User: The target is a UPF0033 domain-containing protein from Sphingomonadaceae, possibly just one domain of it, and the binder is a nanobody.
Target: MVSGVVRIDARGMRCPWPAVRLAKALRGGATSVTVIADDPQAPTELASVATAANAKMEIVLDEVYPTFVVTLR
Starting binder: QVQLQESGGGLVQPGGSLRLSCAASGSTSGINRMGWYRQAPGKQRELVAAIKRDGSPNYADSVKGRFTISRDNAKNTVYLQMNSLKPEDTAVYYCTALDTKRFRYYWGQGTQVTVSS

In silico complex, binder last:
């Protein structure tokens, strides 16, 4: 399997759906997941999923939309 | 923990101008990116403009050249100058602030902008 970036466009989704999609991608074997999300609770919820998966989350500030990159350690 | 207070909305004729302001108060030390979203009735909310702490702006294509975002870091305040307004700019405009230290995304209550004859 090629390790790959999975991209999830979750703009307009309310919590918990951005986090559910992130969790599903990680369970499916993704090693790096990029999530675009703008729900007020999304950063907190995505960070919780990343922590539970022993992954690192960073916020990409040079994107137009709020963008969160979750990478397995 | 962070409150966002918007002002400056209103009714304006096509071709007119408005200036929106939004002040952040509370635990603001982690706020890096501030900006504006808008939502028209029956539509999904969309990003209009955002500005980082260093002053670097981003704009949606639909507003480039007409809208200008700026910020005053000392006051934790972001501004949106809207020129050449069109009826399709009619929406509730929401101030946003992204706290990259605490992983929080704050949204204001919104201010109505109506562009109509």
């Amino acid at each position: 399997m090629v390790s790959g970036v999975v991209r999830i466009d979750a703009r307009g989704m309310r919590c918990p759906w951005p986090a559910v999609r992130l969790a599903k991608a990680l369970r499916g074997g993704a090693t790096s997941v990029t999530v675009i999300a703008d729900d007020p609770q999304a950063p907190t919820e995505l960070a919780s999923v990343a922590t539970a998966a022993n992954a690192k989350m960073e916020i990409v500030l040079d994107e137009v939309y709020p963008t969160f990159v979750v990478t397995l350690r | 923990q962070v409150q966002l207070q918007e002002s400056g909305g209103g009714l304006v004729q096509p071709g007119g101008s408005l200036r929106l302001s939004c002040a952040a108060s509370g635990s603001t030390s982690g706020i890096n990116r501030m900006g504006w979203y808008r939502q028209a009735p029956g539509k999904q909310r969309e990003l209009v403009a955002a500005i980082k702490r260093d002053g670097s702006p981003n704009y949606a294509d639909s507003v480039k050249g007409r809208f200008t975002i700026s910020r005053d870091n000392a006051k934790n305040t972001v501004y949106l100058q809207m020129n050449s307004l069109k009826p399709e700019d009619t929406a509730v405009y929401y101030c946003t602030a992204l706290d990259t230290k605490r992983f929080r995304y704050y949204w204001g209550q919104g201010t109505q902008v109506t562009v109509s004859s």
Where is the site?

Reply: It spans the target's helical Pro43, Thr44 and Ala47, strand residues Met57, Ile59 and Phe68, and loops including Ala37 to Pro40 and Leu61 to Pro66. Numbering is sequential along each chain, not by antibody convention. All structures and effects on binding here are computed, not measured.

User: Could S56G+Y105W cost the binder some of its grip?

Reply: No, the predicted grip tightens, and this becomes the parent sequence. In CDR3, Trp105 lies against the target's Asp38, Pro43 and Pro66, as tyrosine did, but leaves Pro40. Its broader ring may suit those prolines. Position 56 in CDR2 makes no lasting contact either way, though this trial cannot separate the substitutions.

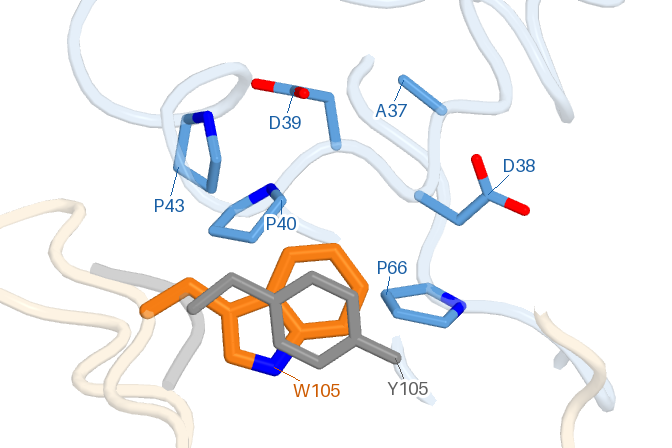
Y105W, old side chain gray and new orange, with target residues in blue, including Asp38, Pro43 and Pro66. Throughout, dashed lines are the polar contacts of just the one model drawn; some don't hold up in repeat predictions, and the text doesn't count them.

User: Claim: L98V+F103Y binds better than the parent sequence. Agree?

Reply: Disagree; it is predicted to bind far worse, with no reliable pose. The parent's CDR3 has Leu98 against the target's Ile59 and Pro66, and Phe103 among Pro43, Ala47, Met57 and Ile59. Valine may fall short, or tyrosine may bury a hydroxyl in nonpolar surroundings.

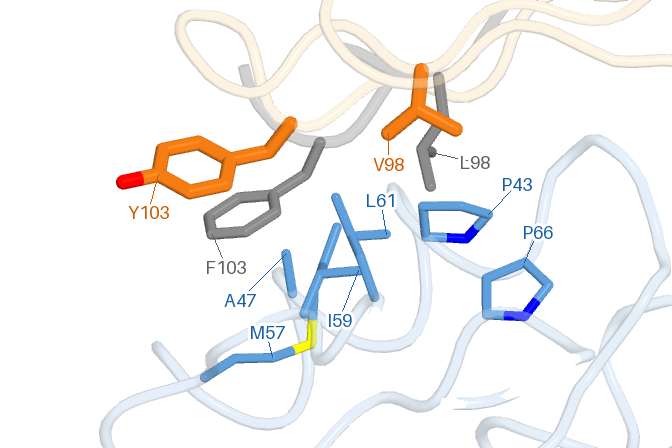
L98V+F103Y laid onto the parent's pose, near target Pro43, Met57, Ile59 and Pro66.

User: Suppose N58R+L98M were introduced. What would happen?

Reply: Binding would likely improve, and both carry forward. Arg58 in CDR2 keeps asparagine's contact with the target's Val64 and adds a hydrogen bond to the Asp62 backbone, plausibly through its longer reach. Met98 meets the target's Ile59 and Pro66, as leucine did.

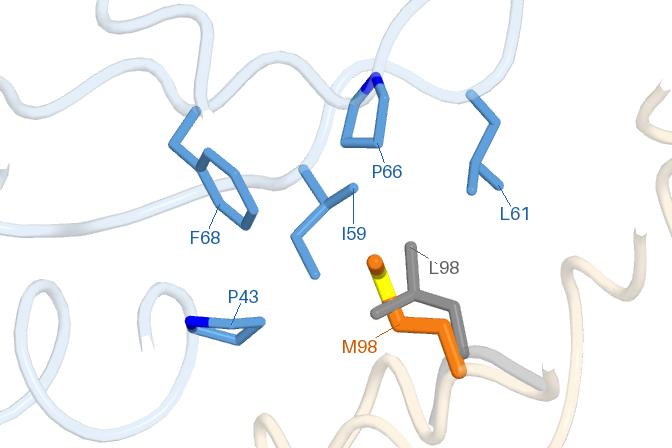
L98M beside target Ile59, Pro66 and Phe68.

User: Could N32A+R33L loosen the grip?

Reply: No, the modelled grip tightens, giving a new parent sequence. In CDR1, Ala32 only grazes the target's Leu61, where asparagine rested. Leu33 trades arginine's hydrogen bonds to the target's Glu63 and Val64 backbone for nonpolar contact with Leu61 and Pro66. Meanwhile, the binder's Arg58 gains hydrogen bonds to the Leu61 and Glu63 backbone, perhaps compensating.

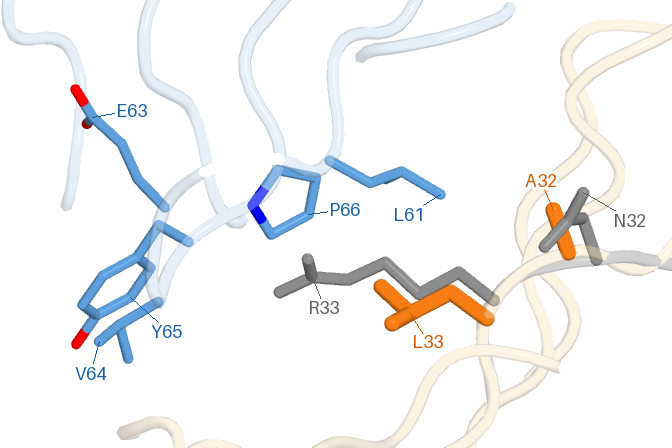
N32A+R33L beside target Leu61, Glu63, Val64 and Pro66.

User: Claim: A32W+W105K beats the parent sequence. Agree?

Reply: Disagree; predicted binding is far worse, and no dependable pose emerges. Lysine replaces a ring that covered the target's Asp38 to Pro40, Pro43 and Pro66, and nearby acids evidently do not rescue the variant. Tryptophan at 32 might also crowd the target's Leu61.

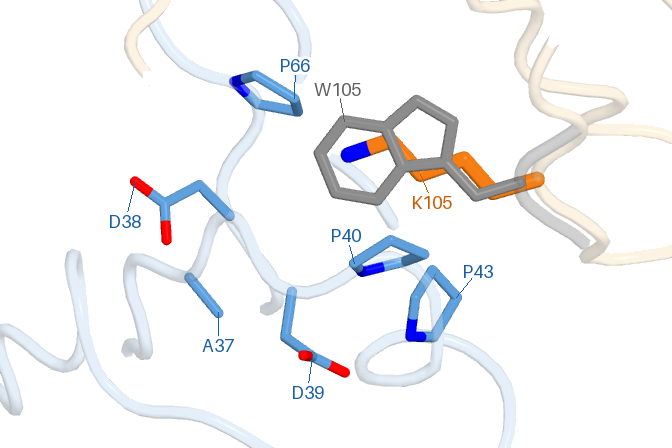
W105K laid onto the parent's pose, near target Asp38, Asp39, Pro43 and Pro66.

User: Suppose K52R+Y59V went into CDR2. What then?

Reply: Probably little change in binding, so the parent sequence stays. Arg52 keeps lysine's contact with the target's Leu61, adding a hydrogen bond to its backbone and a salt bridge to Asp62. Val59 loses tyrosine's faint contact with the target's Val64. The binder's Arg58 also loses its bond to Glu63, possibly offsetting the gains.

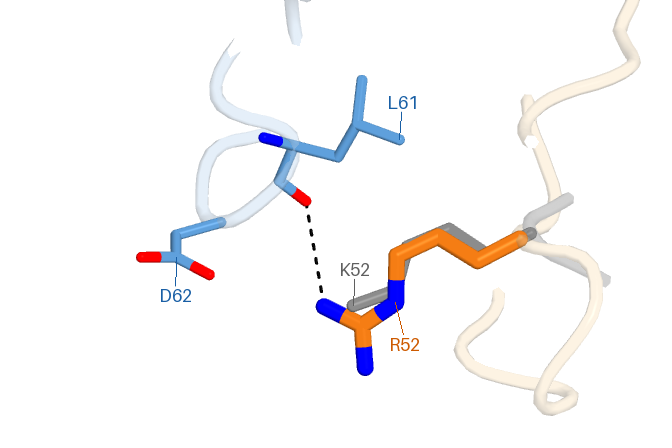
K52R beside target Leu61 and Asp62.

User: Could Y59F alone cost some grip?

Reply: No, the predicted grip stays as before, and the substitution is not kept. Either ring merely brushes the target's Val64, so the hydroxyl seems dispensable.

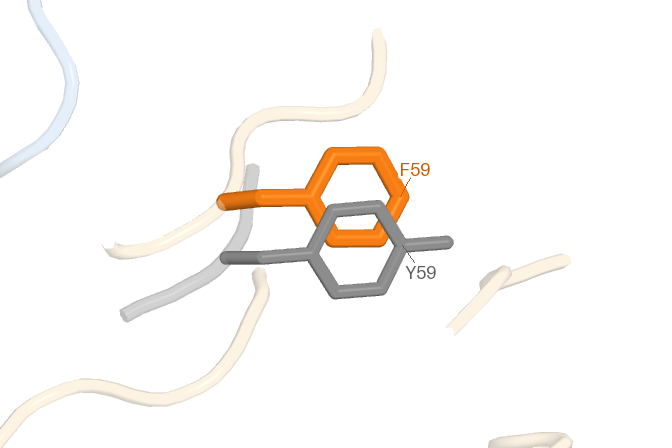
Y59F, with no target residue close enough to be drawn.

User: Claim: L33M+F103L is the better binder. Agree?

Reply: Disagree; it is computed to bind far worse. Met33 preserves leucine's contacts with the target's Leu61 and Pro66. Leu103 still reaches the target's Met57 and Ile59 but loses Pro43 and Ala47. That suggests phenylalanine is needed to span strand and helix, although the substitution is not isolated.

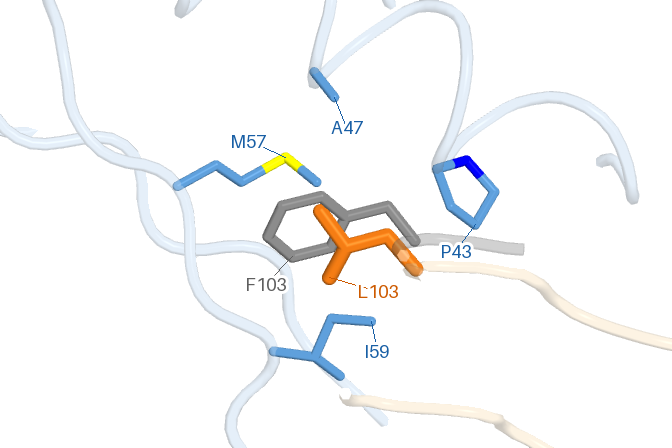
F103L among target Pro43, Ala47, Met57 and Ile59.

User: Suppose W105T were introduced. How would binding fare?

Reply: It would probably weaken greatly. Threonine only skims the target's Pro40 and Pro43, abandoning Asp38, Asp39 and Pro66, while the binder's Leu33 loses Leu61. A small side chain apparently cannot cover this surface.

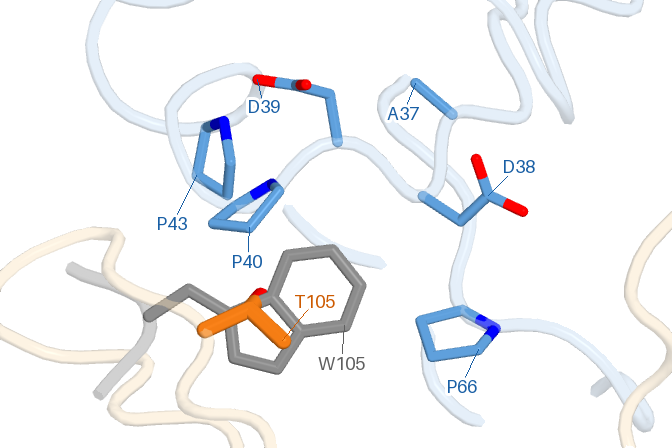
W105T near target Asp38, Pro40, Pro43 and Pro66.

User: Could T100N+R104G cost the binder some grip?

Reply: Yes, the predicted grip loosens. In CDR3, Asn100 meets the target's Ile59 as threonine did, while Gly104 gives up arginine's light contact with the target's Pro43 and Thr44. Asparagine may suit isoleucine less well, or glycine may make the loop too flexible.

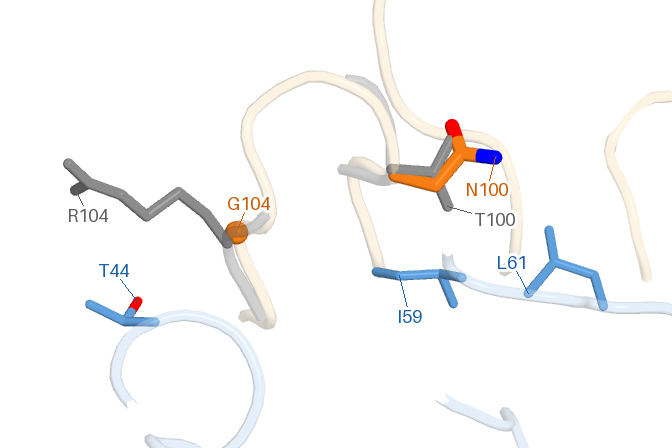
T100N+R104G near target Thr44, Ile59 and Leu61.

User: Claim: K52R+R58M improves on the parent sequence. Agree?

Reply: Disagree; modelled binding is worse. Arg52 again bonds to the target's Leu61 backbone, but Met58 only grazes Leu61, Glu63 and Val64, and its side chain cannot donate arginine's hydrogen bonds. Since K52R was tolerated earlier, losing Arg58 is the likelier cause.

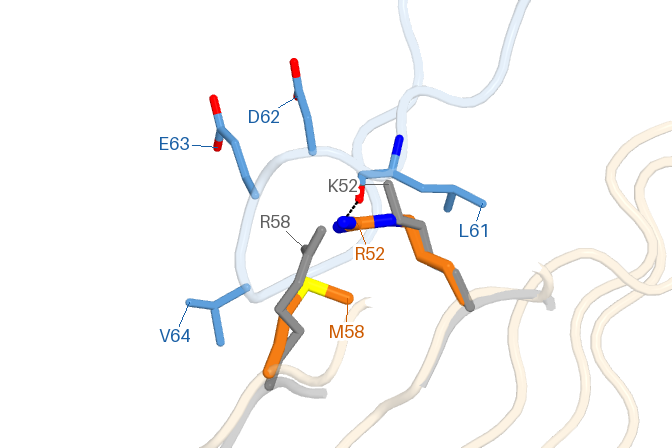
K52R+R58M along target Leu61, Asp62, Glu63 and Val64.

User: Suppose R58K+W105Y were made. What would happen?

Reply: Binding would probably fall sharply. Lys58 retains the charge and contact with the target's Val64, but not the backbone hydrogen bonds. Tyr105 keeps most of tryptophan's partners, losing the target's Asp39, and the binder's Leu33 leaves Pro66. Either substitution could be responsible.

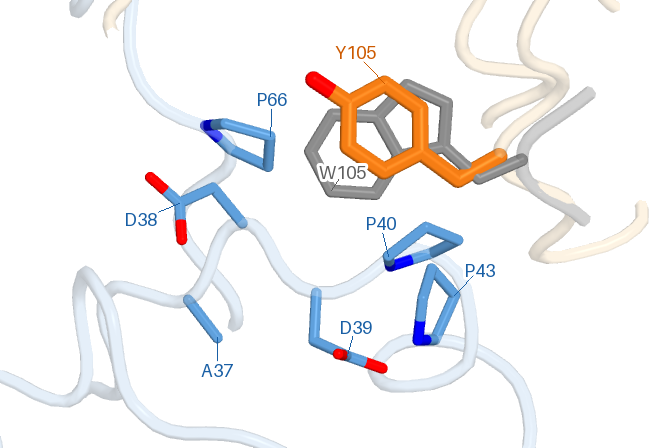
W105Y near target Asp38, Asp39, Pro43 and Pro66.

User: Could T100M weaken the grip?

Reply: Yes, it loosens in the prediction. Both side chains rest on the target's Ile59, so the contacts do not explain it. Threonine's compact, branched shape may help hold the loop.

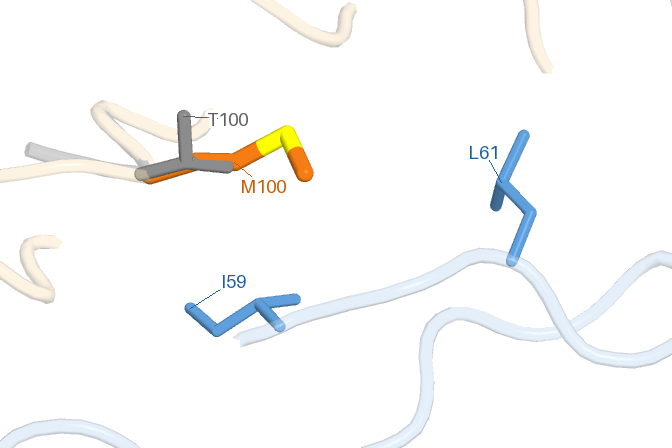
T100M beside target Ile59 and Leu61.

User: Claim: M98L binds better than the parent sequence. Agree?

Reply: Agree, it is predicted to bind better, and it carries forward. Leucine keeps the target's Ile59 and Pro66 but drops Phe68, which the binder's Trp105 now reaches, along with Ala37. Leucine may leave that ring more room. This reversal also suggests that Arg58 drove the earlier N58R+L98M gain.

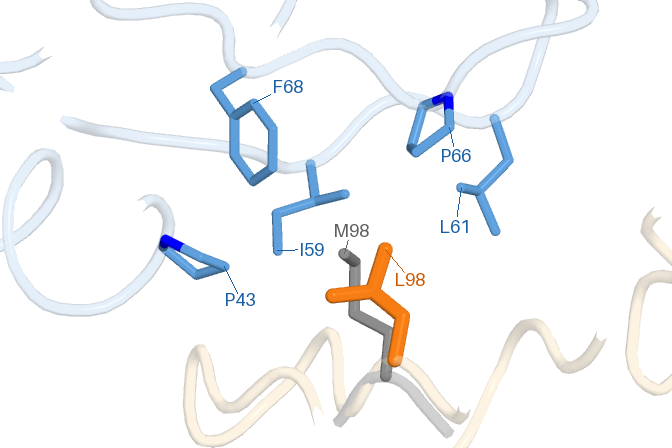
M98L beside target Ile59, Pro66 and Phe68.

User: Suppose W105Y were now introduced alone. What then?

Reply: Binding would probably weaken a great deal. Tyrosine contacts the target's Pro40 and Pro43, losing Ala37, Asp38, Pro66 and Phe68. With the substitution isolated, the larger tryptophan ring appears important, beyond simply being aromatic.

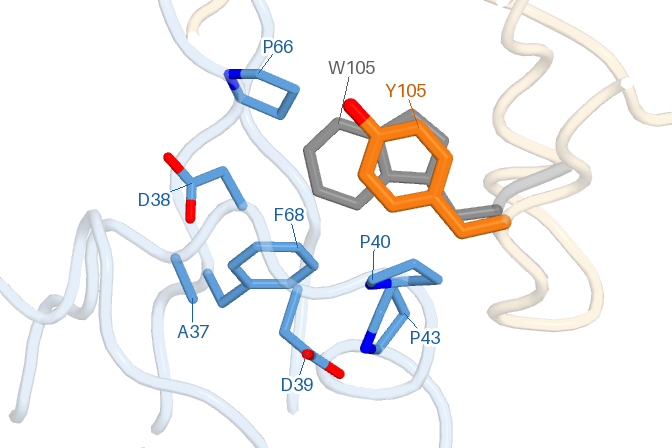
W105Y near target Ala37, Pro40, Pro43, Pro66 and Phe68.

User: Could K52E+Y59G cost some grip?

Reply: Yes, the computed grip loosens. Glu52 still touches the target's Leu61 but puts negative charge near its Asp62. Gly59 loses the faint contact with the target's Val64 and may destabilize the binder's strand. Neither effect is isolated.

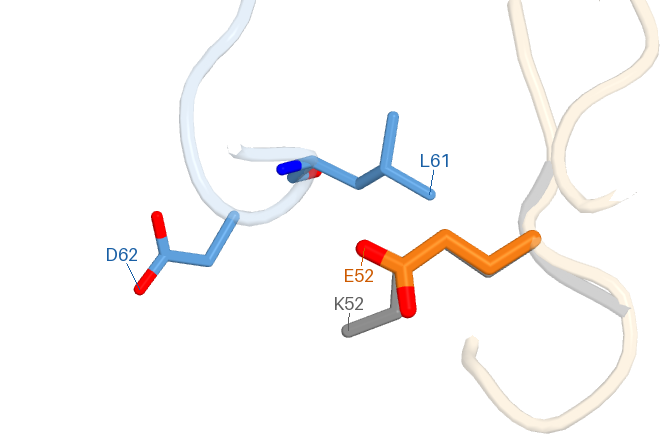
K52E beside target Leu61 and Asp62.

User: Which design is best overall, and what does this target want?

Reply: The best carries N32A+R33L+S56G+N58R+Y105W, with Leu98 restored. It has a confidently modelled interface and is predicted to bind far better than the starting nanobody.
Final binder: QVQLQESGGGLVQPGGSLRLSCAASGSTSGIALMGWYRQAPGKQRELVAAIKRDGGPRYADSVKGRFTISRDNAKNTVYLQMNSLKPEDTAVYYCTALDTKRFRWYWGQGTQVTVSS

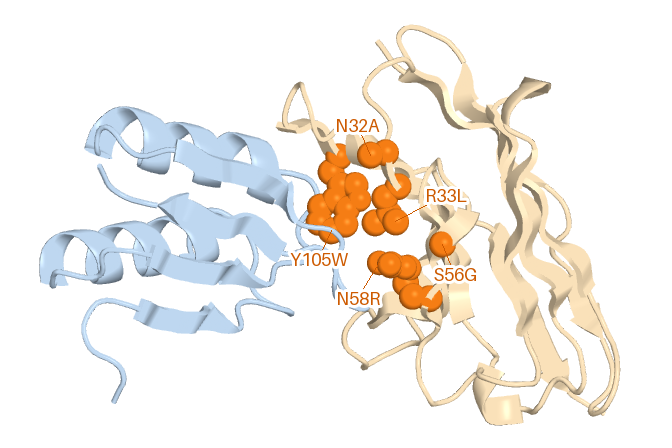
The final complex, target pale blue and binder pale orange, with side chains that differ from the start as orange spheres.

The predictions favor a largely nonpolar CDR3 core: Trp105 across the target's Pro43, Pro66 and Phe68, Phe103 between its helix and strand, and Leu98 and compact Thr100 against its Ile59. Along the target's Leu61 to Pro66 loop, they favor nonpolar Leu33, introduced together with Ala32, and Arg58 donating hydrogen bonds to the backbone. The binder's position 52 appears to accept lysine or arginine, and its position 59 tolerates phenylalanine or valine.

They argue most clearly against smaller residues at binder position 105 and methionine at 100, and prefer leucine to methionine at 98. On evidence from paired substitutions only, they also discourage replacing Phe103 or Arg58, placing an acid at 52, or putting glycine at 59 or 104.